# Designing a minibinder for a YbjN domain protein

The target is a YbjN domain-containing protein from Rhodobacterales.

Target sequence: MNINLGIVGAMSAAVLMGTASLAEVTASNASTILDALHEYGYTGTMEKDSDGDPKIASKVSKTDFDVYFYGCTENTNCKSVIFKAGYNLKNGISALKINEWNRNKRFSRAYIDDESDPFLEMDVNLDYDGVGSENFQDTLDWWRVSVENFEDFIDW

Starting binder sequence: QISKQEYKELMQELRKAFLKFLALMKQGKDPDSPEMQEIEKQMKKAREVLMDPNASSAASKKAFEALIAVQ

Predicted structure:
Amino acid sequence: MNINLGIVGAMSAAVLMGTASLAEVTASNASTILDALHEYGYTGTMEKDSDGDPKIASKVSKTDFDVYFYGCTENTNCKSVIFKAGYNLKNGISALKINEWNRNKRFSRAYIDDESDPFLEMDVNLDYDGVGSENFQDTLDWWRVSVENFEDFIDW
Amino acid sequence: QISKQEYKELMQELRKAFLKFLALMKQGKDPDSPEMQEIEKQMKKAREVLMDPNASSAASKKAFEALIAVQ
Repeated sequence: MNINLGIVGAMSAAVLMGTASLAEVTASNASTILDALHEYGYTGTMEKDSDGDPKIASKVSKTDFDVYFYGCTENTNCKSVIFKAGYNLKNGISALKINEWNRNKRFSRAYIDDESDPFLEMDVNLDYDGVGSENFQDTLDWWRVSVENFEDFIDW
Repeated sequence: QISKQEYKELMQELRKAFLKFLALMKQGKDPDSPEMQEIEKQMKKAREVLMDPNASSAASKKAFEALIAVQ
């Protein structure tokens, strides 16, 4: 398992009671996503994509993946993310086998490129009020399980 | 294929295990410790059932019992 460690210093927020029904995780501030990854034990390095939008490089199990940010205004205040992993598979994989994944697995989608190399993606809407921290951590665990299952599925 | 009730029961047990996992992380438990690894393993089994619309009742029951054991 590649999720480990980085939990040092994760702080429960203040003691406050209150009316804080506002989401803790949105795409409007990319550092919030990076912090959430680290809190759950993922690695993460903030980068920029070719359009200048935020991107986080990370890994889990045997898979390197990126978190791409979408719906950005001037390269910030983004609305959603895509978790995306690509695999350079020596003999590729058929569209029929990829269809088998998509037909039988929730919480992700797969496709192949023109060279028959597979990709695994998970879209997360984080617009408006976003989601709570526990909701996002649950999403991160769905991603981990999806990746681990996909690695076995494609024989990575 | 599992029923909606079986799905709901498994999801409820997964939620308990997940919240326990999060609480232990907040208490500073090492995620690689045997206790944490066991909880994570049982959560994975449950998620595999819940993500597969064609999962069997036998797989669901096994995952459910495994989650109970780590509570």

Every structure and binding change here comes from a computer model judging predicted interfaces, not from measurement.

## 1. D32E and E48G

Loop residue Asp32 has no steady target contact, while Glu48 in helix 2 hydrogen-bonds to the target's Asn149. Are D32E and E48G likely to hurt the interaction?

Prediction: Yes, they likely do, so the starting design remains our reference. Gly48 only grazes the target, and the binder's Glu40 loses its salt bridge to the target's Arg144. Since Glu32 touches nothing, removing the side chain at 48 is the likelier cause.

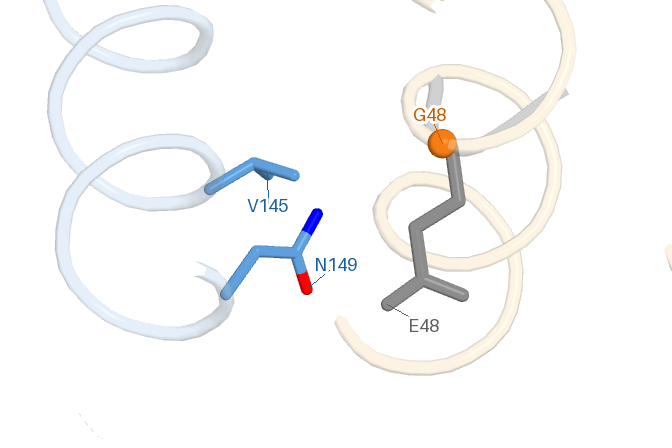
E48G near the target's Val145 and Asn149, with the old side chain gray, the new orange and target residues blue. Each close-up shows one of several predicted models, with close polar atoms joined by dashes; the text counts only contacts that most of the models share.

## 2. K45T and S60E

Neither Lys45 in helix 2 nor Ser60 in helix 3 steadily touches the target. How does a design with K45T and S60E fare against the reference?

Prediction: It fares better and becomes the reference. The binder's Met51 gains contact with the target's Val145, but neither new residue joins the interface, so the contacts offer little explanation.

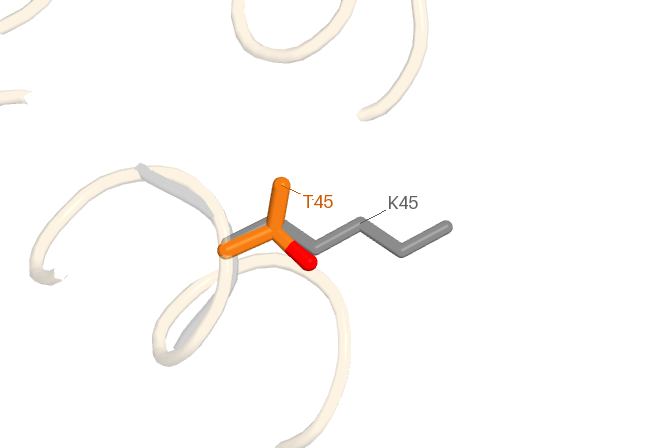
K45T, with no target residue close enough to draw.

## 3. F18V, E48L and M51D

Consider F18V, E48L and M51D. Phe18 in helix 1 rests against the target's Tyr40, Gln137 and Asp138, and Glu48 bonds to its Asn149. Met51 lies against its Lys105, Trp142, Val145 and Asn149. Do these changes raise, lower or preserve binding?

Prediction: They lower it sharply, leaving no reliable bound structure. Shrinking an aromatic ring, removing a hydrogen-bonding group and placing a charge against greasy surface could each contribute.

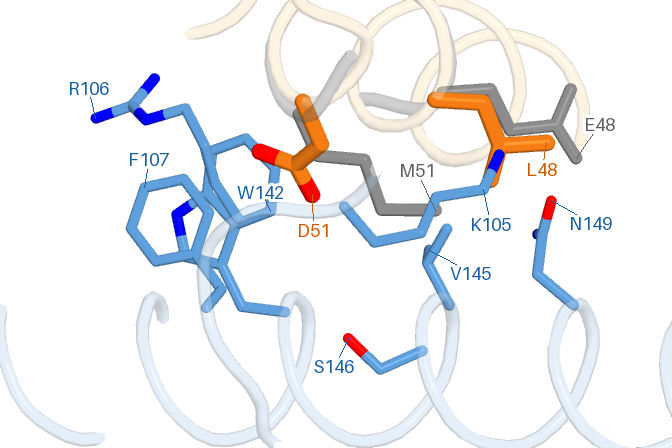
M51D and E48L, overlaid on the earlier pose, near the target's Lys105, Trp142, Val145 and Asn149.

## 4. E40D, L50Y and P53R

In helix 2, Glu40 pairs with the target's Arg144, and Leu50 touches its Trp142 while bonding through the backbone to its Arg106. Loop residue Pro53 rests on the target's Asn104. Do E40D, L50Y and P53R make a weaker binder?

Prediction: A stronger one, in fact, and our new reference. Tyr50 keeps the backbone bond and spreads across the target's Arg106, Phe107 and Trp142. Arg53 adds a backbone bond to the target's Asn104 and leans on its Arg106. Asp40 keeps the salt bridge, though near the target's like-charged Asp141.

Elsewhere, the binder's Met11 and Leu14 reach the target's Trp142, while its Tyr7 and Phe21 loosen their contacts. Fuller coverage around the target's loop plausibly explains the gain, though no change is isolated.

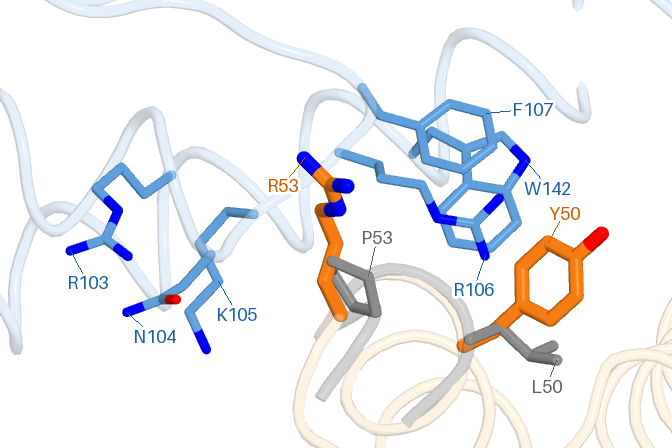
L50Y and P53R beside the target's Asn104, Arg106, Phe107 and Trp142.

## 5. F21Y, L22I and R47K

In helix 1, Phe21 grazes the target's Tyr40, and Leu22 contacts its Tyr40 and Gln137. Arg47 in helix 2 forms salt bridges to the target's Asp138 and Asp141 and lies over its Trp142 and Val145. Is a design with F21Y, L22I and R47K a downgrade?

Prediction: Yes, a downgrade. Lys47 keeps the same partners, but Ile22 hardly reaches the target, Tyr21 has no steady contact, and the binder's Met11 and Leu14 leave the target's Trp142. Retained charge pairing apparently cannot offset looser packing.

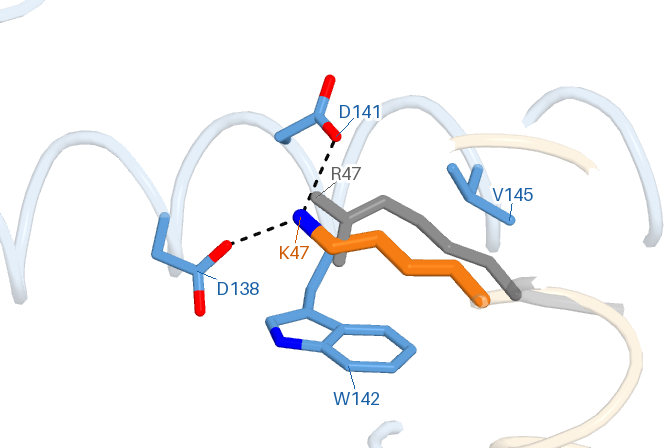
R47K among the target's Asp138, Asp141, Trp142 and Val145.

## 6. M11E, F18T and N54G

Met11 touches the target's Trp142, Phe18 covers its Tyr40, and loop residue Asn54 hydrogen-bonds to its Asn104. Suppose we introduce M11E, F18T and N54G. What happens to binding?

Prediction: It probably weakens greatly, and the model cannot place the binder with confidence. Trading hydrophobic groups for polar ones may undo the packing, while glycine has no side chain to offer a hydrogen bond.

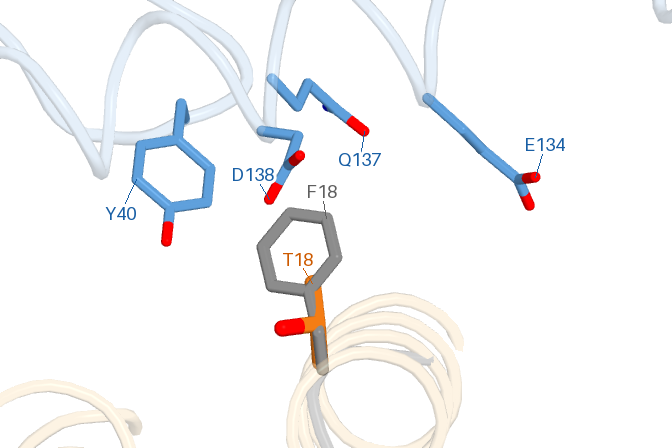
F18T, overlaid on the earlier pose, near the target's Tyr40, Gln137 and Asp138.

## 7. K26L and R53Q

Lys26 in helix 1 has no steady target contact, while Arg53 lies along the target's Asn104 and Arg106. Would K26L and R53Q hurt the interaction?

Prediction: Yes, badly, with no dependable complex emerging. Glutamine may cover the target's loop less well, but proline served here earlier and K26L could also matter, so the cause is unclear.

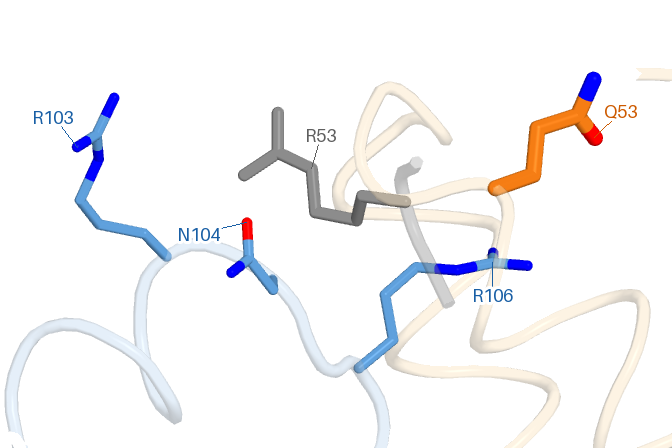
R53Q, overlaid on the earlier pose, beside the target's Arg103, Asn104 and Arg106.

## 8. L22V, R47N and N54S

Leu22 meets the target's Tyr40 and Gln137, Arg47 bridges its Asp138 and Asp141, and Asn54 bonds to its Asn104. How do L22V, R47N and N54S fare against the reference?

Prediction: They fare far worse, and the binding arrangement becomes uncertain. Every replacement is shorter, and neutral Asn47 cannot form salt bridges, which may leave the target's acidic pair without a partner.

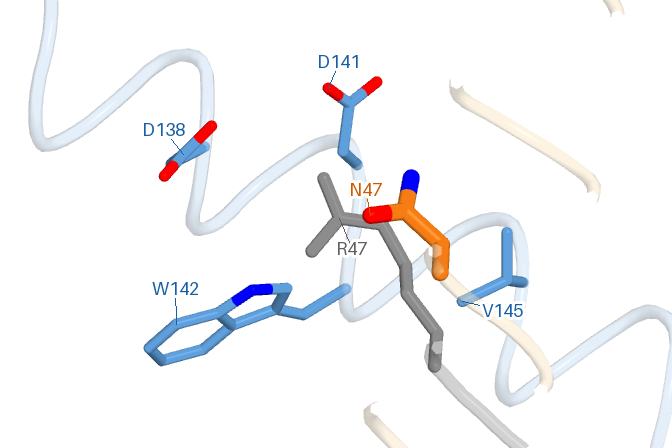
R47N near the target's Asp138, Asp141, Trp142 and Val145.

## 9. F18Q, R47Y and E48V

Consider F18Q, R47Y and E48V, which alter the residues facing the target's Tyr40, its Asp138 and Asp141, and its Asn149, respectively. Does binding rise, fall or hold?

Prediction: It falls steeply, with no trustworthy placement of the binder. Tyrosine offers bulk without positive charge, glutamine lacks a ring, and valine's side chain cannot hydrogen-bond. Any of these mismatches could matter.

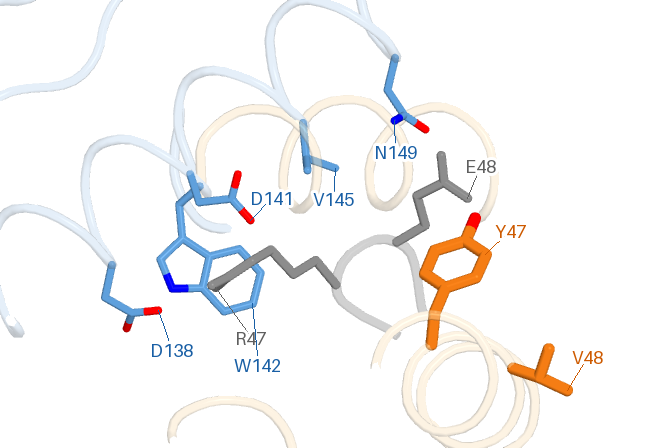
R47Y and E48V, overlaid on the earlier pose, near the target's Asp138, Asp141, Trp142 and Asn149.

## 10. M25F and Y50S

Met25 in helix 1 touches the target's Tyr40, and Tyr50 spans its Arg106, Phe107 and Trp142. Do M25F and Y50S make the binder weaker?

Prediction: Yes, weaker. Phe25 still meets the target's Tyr40. Ser50 gains a hydrogen bond to the target's Arg106 and still touches its Trp142, but no longer packs against its Arg106 or Phe107. This suggests that broad coverage is worth more here than an extra polar bond.

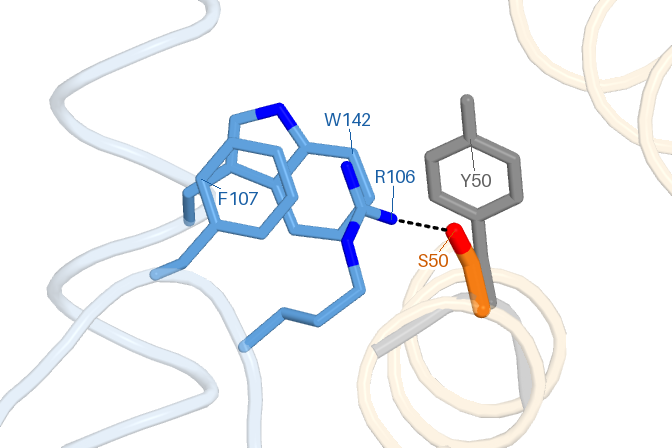
Y50S beside the target's Arg106, Phe107 and Trp142.

## 11. Y7H, L22K and K44R

Tyr7 in helix 1 brushes the target's Arg106, and Leu22 meets its Tyr40 and Gln137. Lys44 in helix 2 rests on the target's Val145 and pairs with its Glu148. Should we count Y7H, L22K and K44R as a downgrade?

Prediction: Yes, a large one. His7 remains marginal, and both Lys22 and Phe18 lose the target's Tyr40. Arg44 gives up the salt bridge and sits against the target's Arg144. Charge repulsion and lost packing probably combine: keeping a charge does not guarantee keeping its partner.

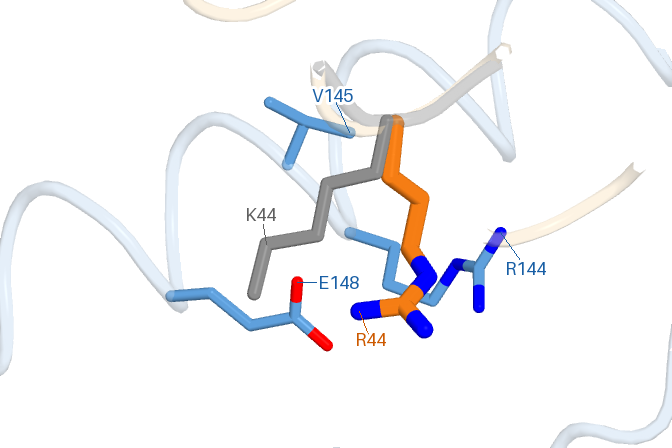
K44R near the target's Arg144, Val145 and Glu148.

## 12. F21M, E48D and D52E

Phe21 skims the target's Tyr40, Glu48 bonds to its Asn149, and loop residue Asp52 lightly touches its Asn104 and Lys105. Suppose we make F21M, E48D and D52E. What becomes of binding?

Prediction: It probably weakens drastically, with no convincing bound structure. The shorter Asp48 may fall short of its partner, but the contacts do not explain so large a loss from such mild changes.

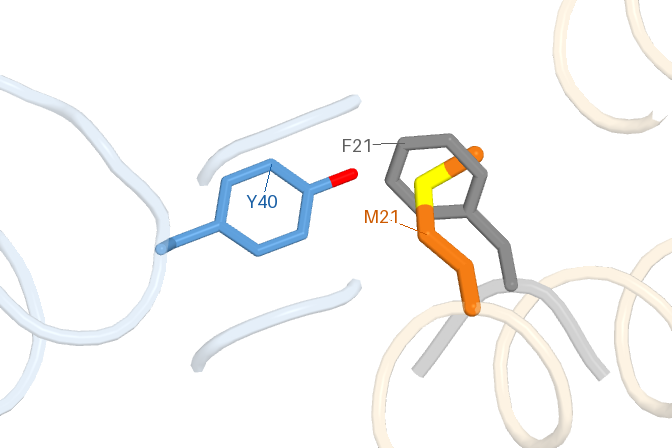
F21M, overlaid on the earlier pose, near the target's Tyr40.

## 13. F21Y, M25K and K61A

Phe21 grazes the target's Tyr40, Met25 rests on it, and Lys61 in helix 3 has no steady target contact. Are F21Y, M25K and K61A likely to hurt?

Prediction: No, they should actually help, and this design becomes the reference. Lys25 hydrogen-bonds to the backbone of the target's Glu39 and Tyr40, at a helix end where exposed carbonyls suit a positive donor. With Tyr21 still marginal and Ala61 out of contact, Lys25 is the plausible, though unproven, source of the gain.

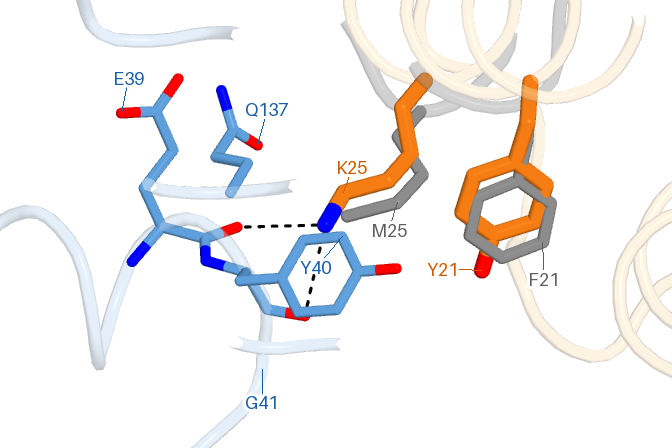
M25K and F21Y beside the target's Glu39, Tyr40, Gly41 and Gln137.

## 14. L14M, D40Y and R53L

Leu14 touches the target's Trp142, Asp40 pairs with its Arg144, and Arg53 lines its Asn104 and Arg106. How does a design with L14M, D40Y and R53L compare with the reference?

Prediction: It fares far worse, and its position on the target is unresolved. Tyr40 in the binder cannot keep the salt bridge, and Leu53 may suit the polar loop poorly, but their effects cannot be separated from that of L14M.

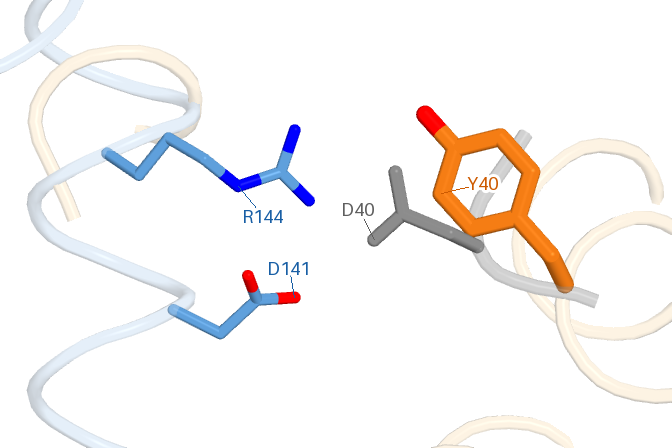
D40Y, overlaid on the earlier pose, near the target's Asp141 and Arg144.

## 15. Y21T, K44F and E48R

Consider Y21T, K44F and E48R. Tyr21 brushes the target's Tyr40, Lys44 pairs with its Glu148, and Glu48 bonds to its Asn149. Is binding raised, lowered or preserved?

Prediction: It is lowered greatly. Phe44 and Arg48 still touch those partners, but without the salt bridge or hydrogen bond. Thr21 loses contact, and Lys25 drops its bond to the target's Tyr40. Bulk seems a poor substitute for polar pairing here.

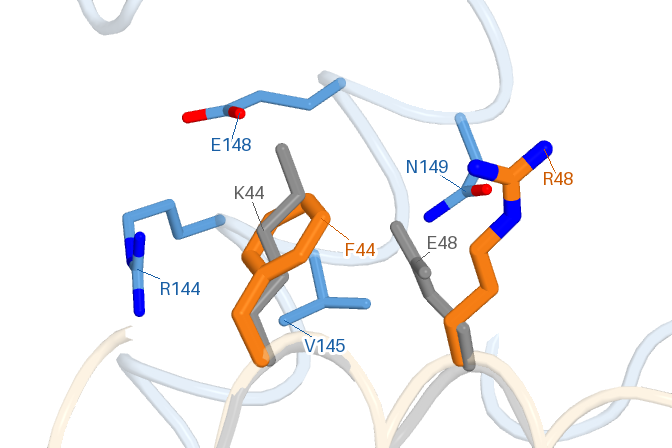
K44F and E48R beside the target's Val145, Glu148 and Asn149.

## 16. Y21Q, L22N and R47V

Tyr21 skims the target's Tyr40, Leu22 now rests on its Glu134 and Gln137, and Arg47 bridges its Asp138 and Asp141. Do Y21Q, L22N and R47V yield a weaker binder?

Prediction: Yes, much weaker, with no credible complex. Valine has neither arginine's reach nor its charge, and the polar replacements probably erode packing along helix 1.

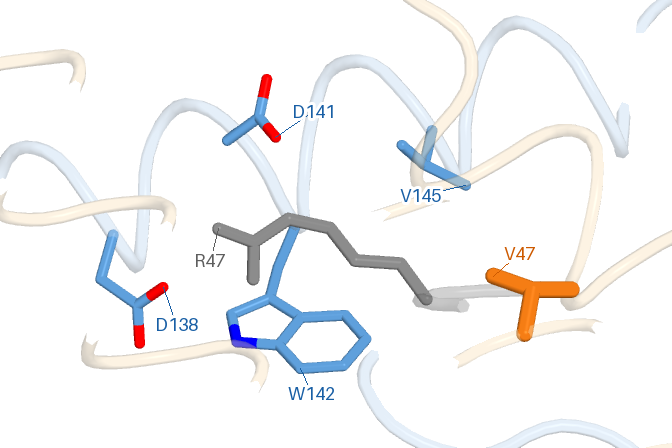
R47V, overlaid on the earlier pose, near the target's Asp138, Asp141, Trp142 and Val145.

## What this target wants from a binder

Design 13 is the best overall, with a confidently modelled interface and far better predicted binding than the start. It carries F21Y, M25K, E40D, K45T, L50Y, P53R, S60E and K61A.

Final sequence: QISKQEYKELMQELRKAFLKYLALKKQGKDPDSPEMQEIDKQMKTAREVYMDRNASSAAEAKAFEALIAVQ

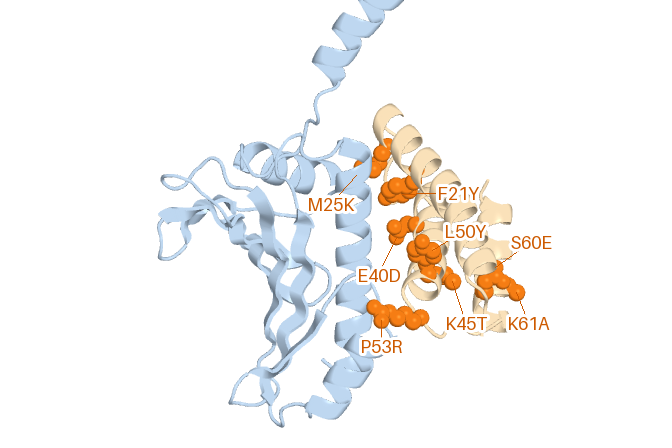
The whole final complex, with the target pale blue, the binder pale orange and side chains that differ from the start as orange spheres.

Changes always came in groups, so each preference is an inference. On helix 1, the predictions favor hydrophobic Leu14 against the target's Trp142, aromatic Phe18 against its Tyr40, and Leu22 against its Gln137, with Lys25 donating bonds to its backbone.

On helix 2, they favor matched polar partners: an acid at 40 for the target's Arg144, Lys44 for its Glu148, Arg47 for its Asp138 and Asp141, and Glu48 for its Asn149. Along the target's loop, they favor broad Tyr50 and hydrophobic Met51, both backbone-bonded to its Arg106, followed by Arg53 and Asn54 bonding to its Asn104.

The predictions argue against shrinking the side chains at 18 and 50, making 22 polar, removing the charge at 47, or replacing Glu48. Even conservative swaps such as K44R deserve caution, since reach and shape appear to matter alongside charge.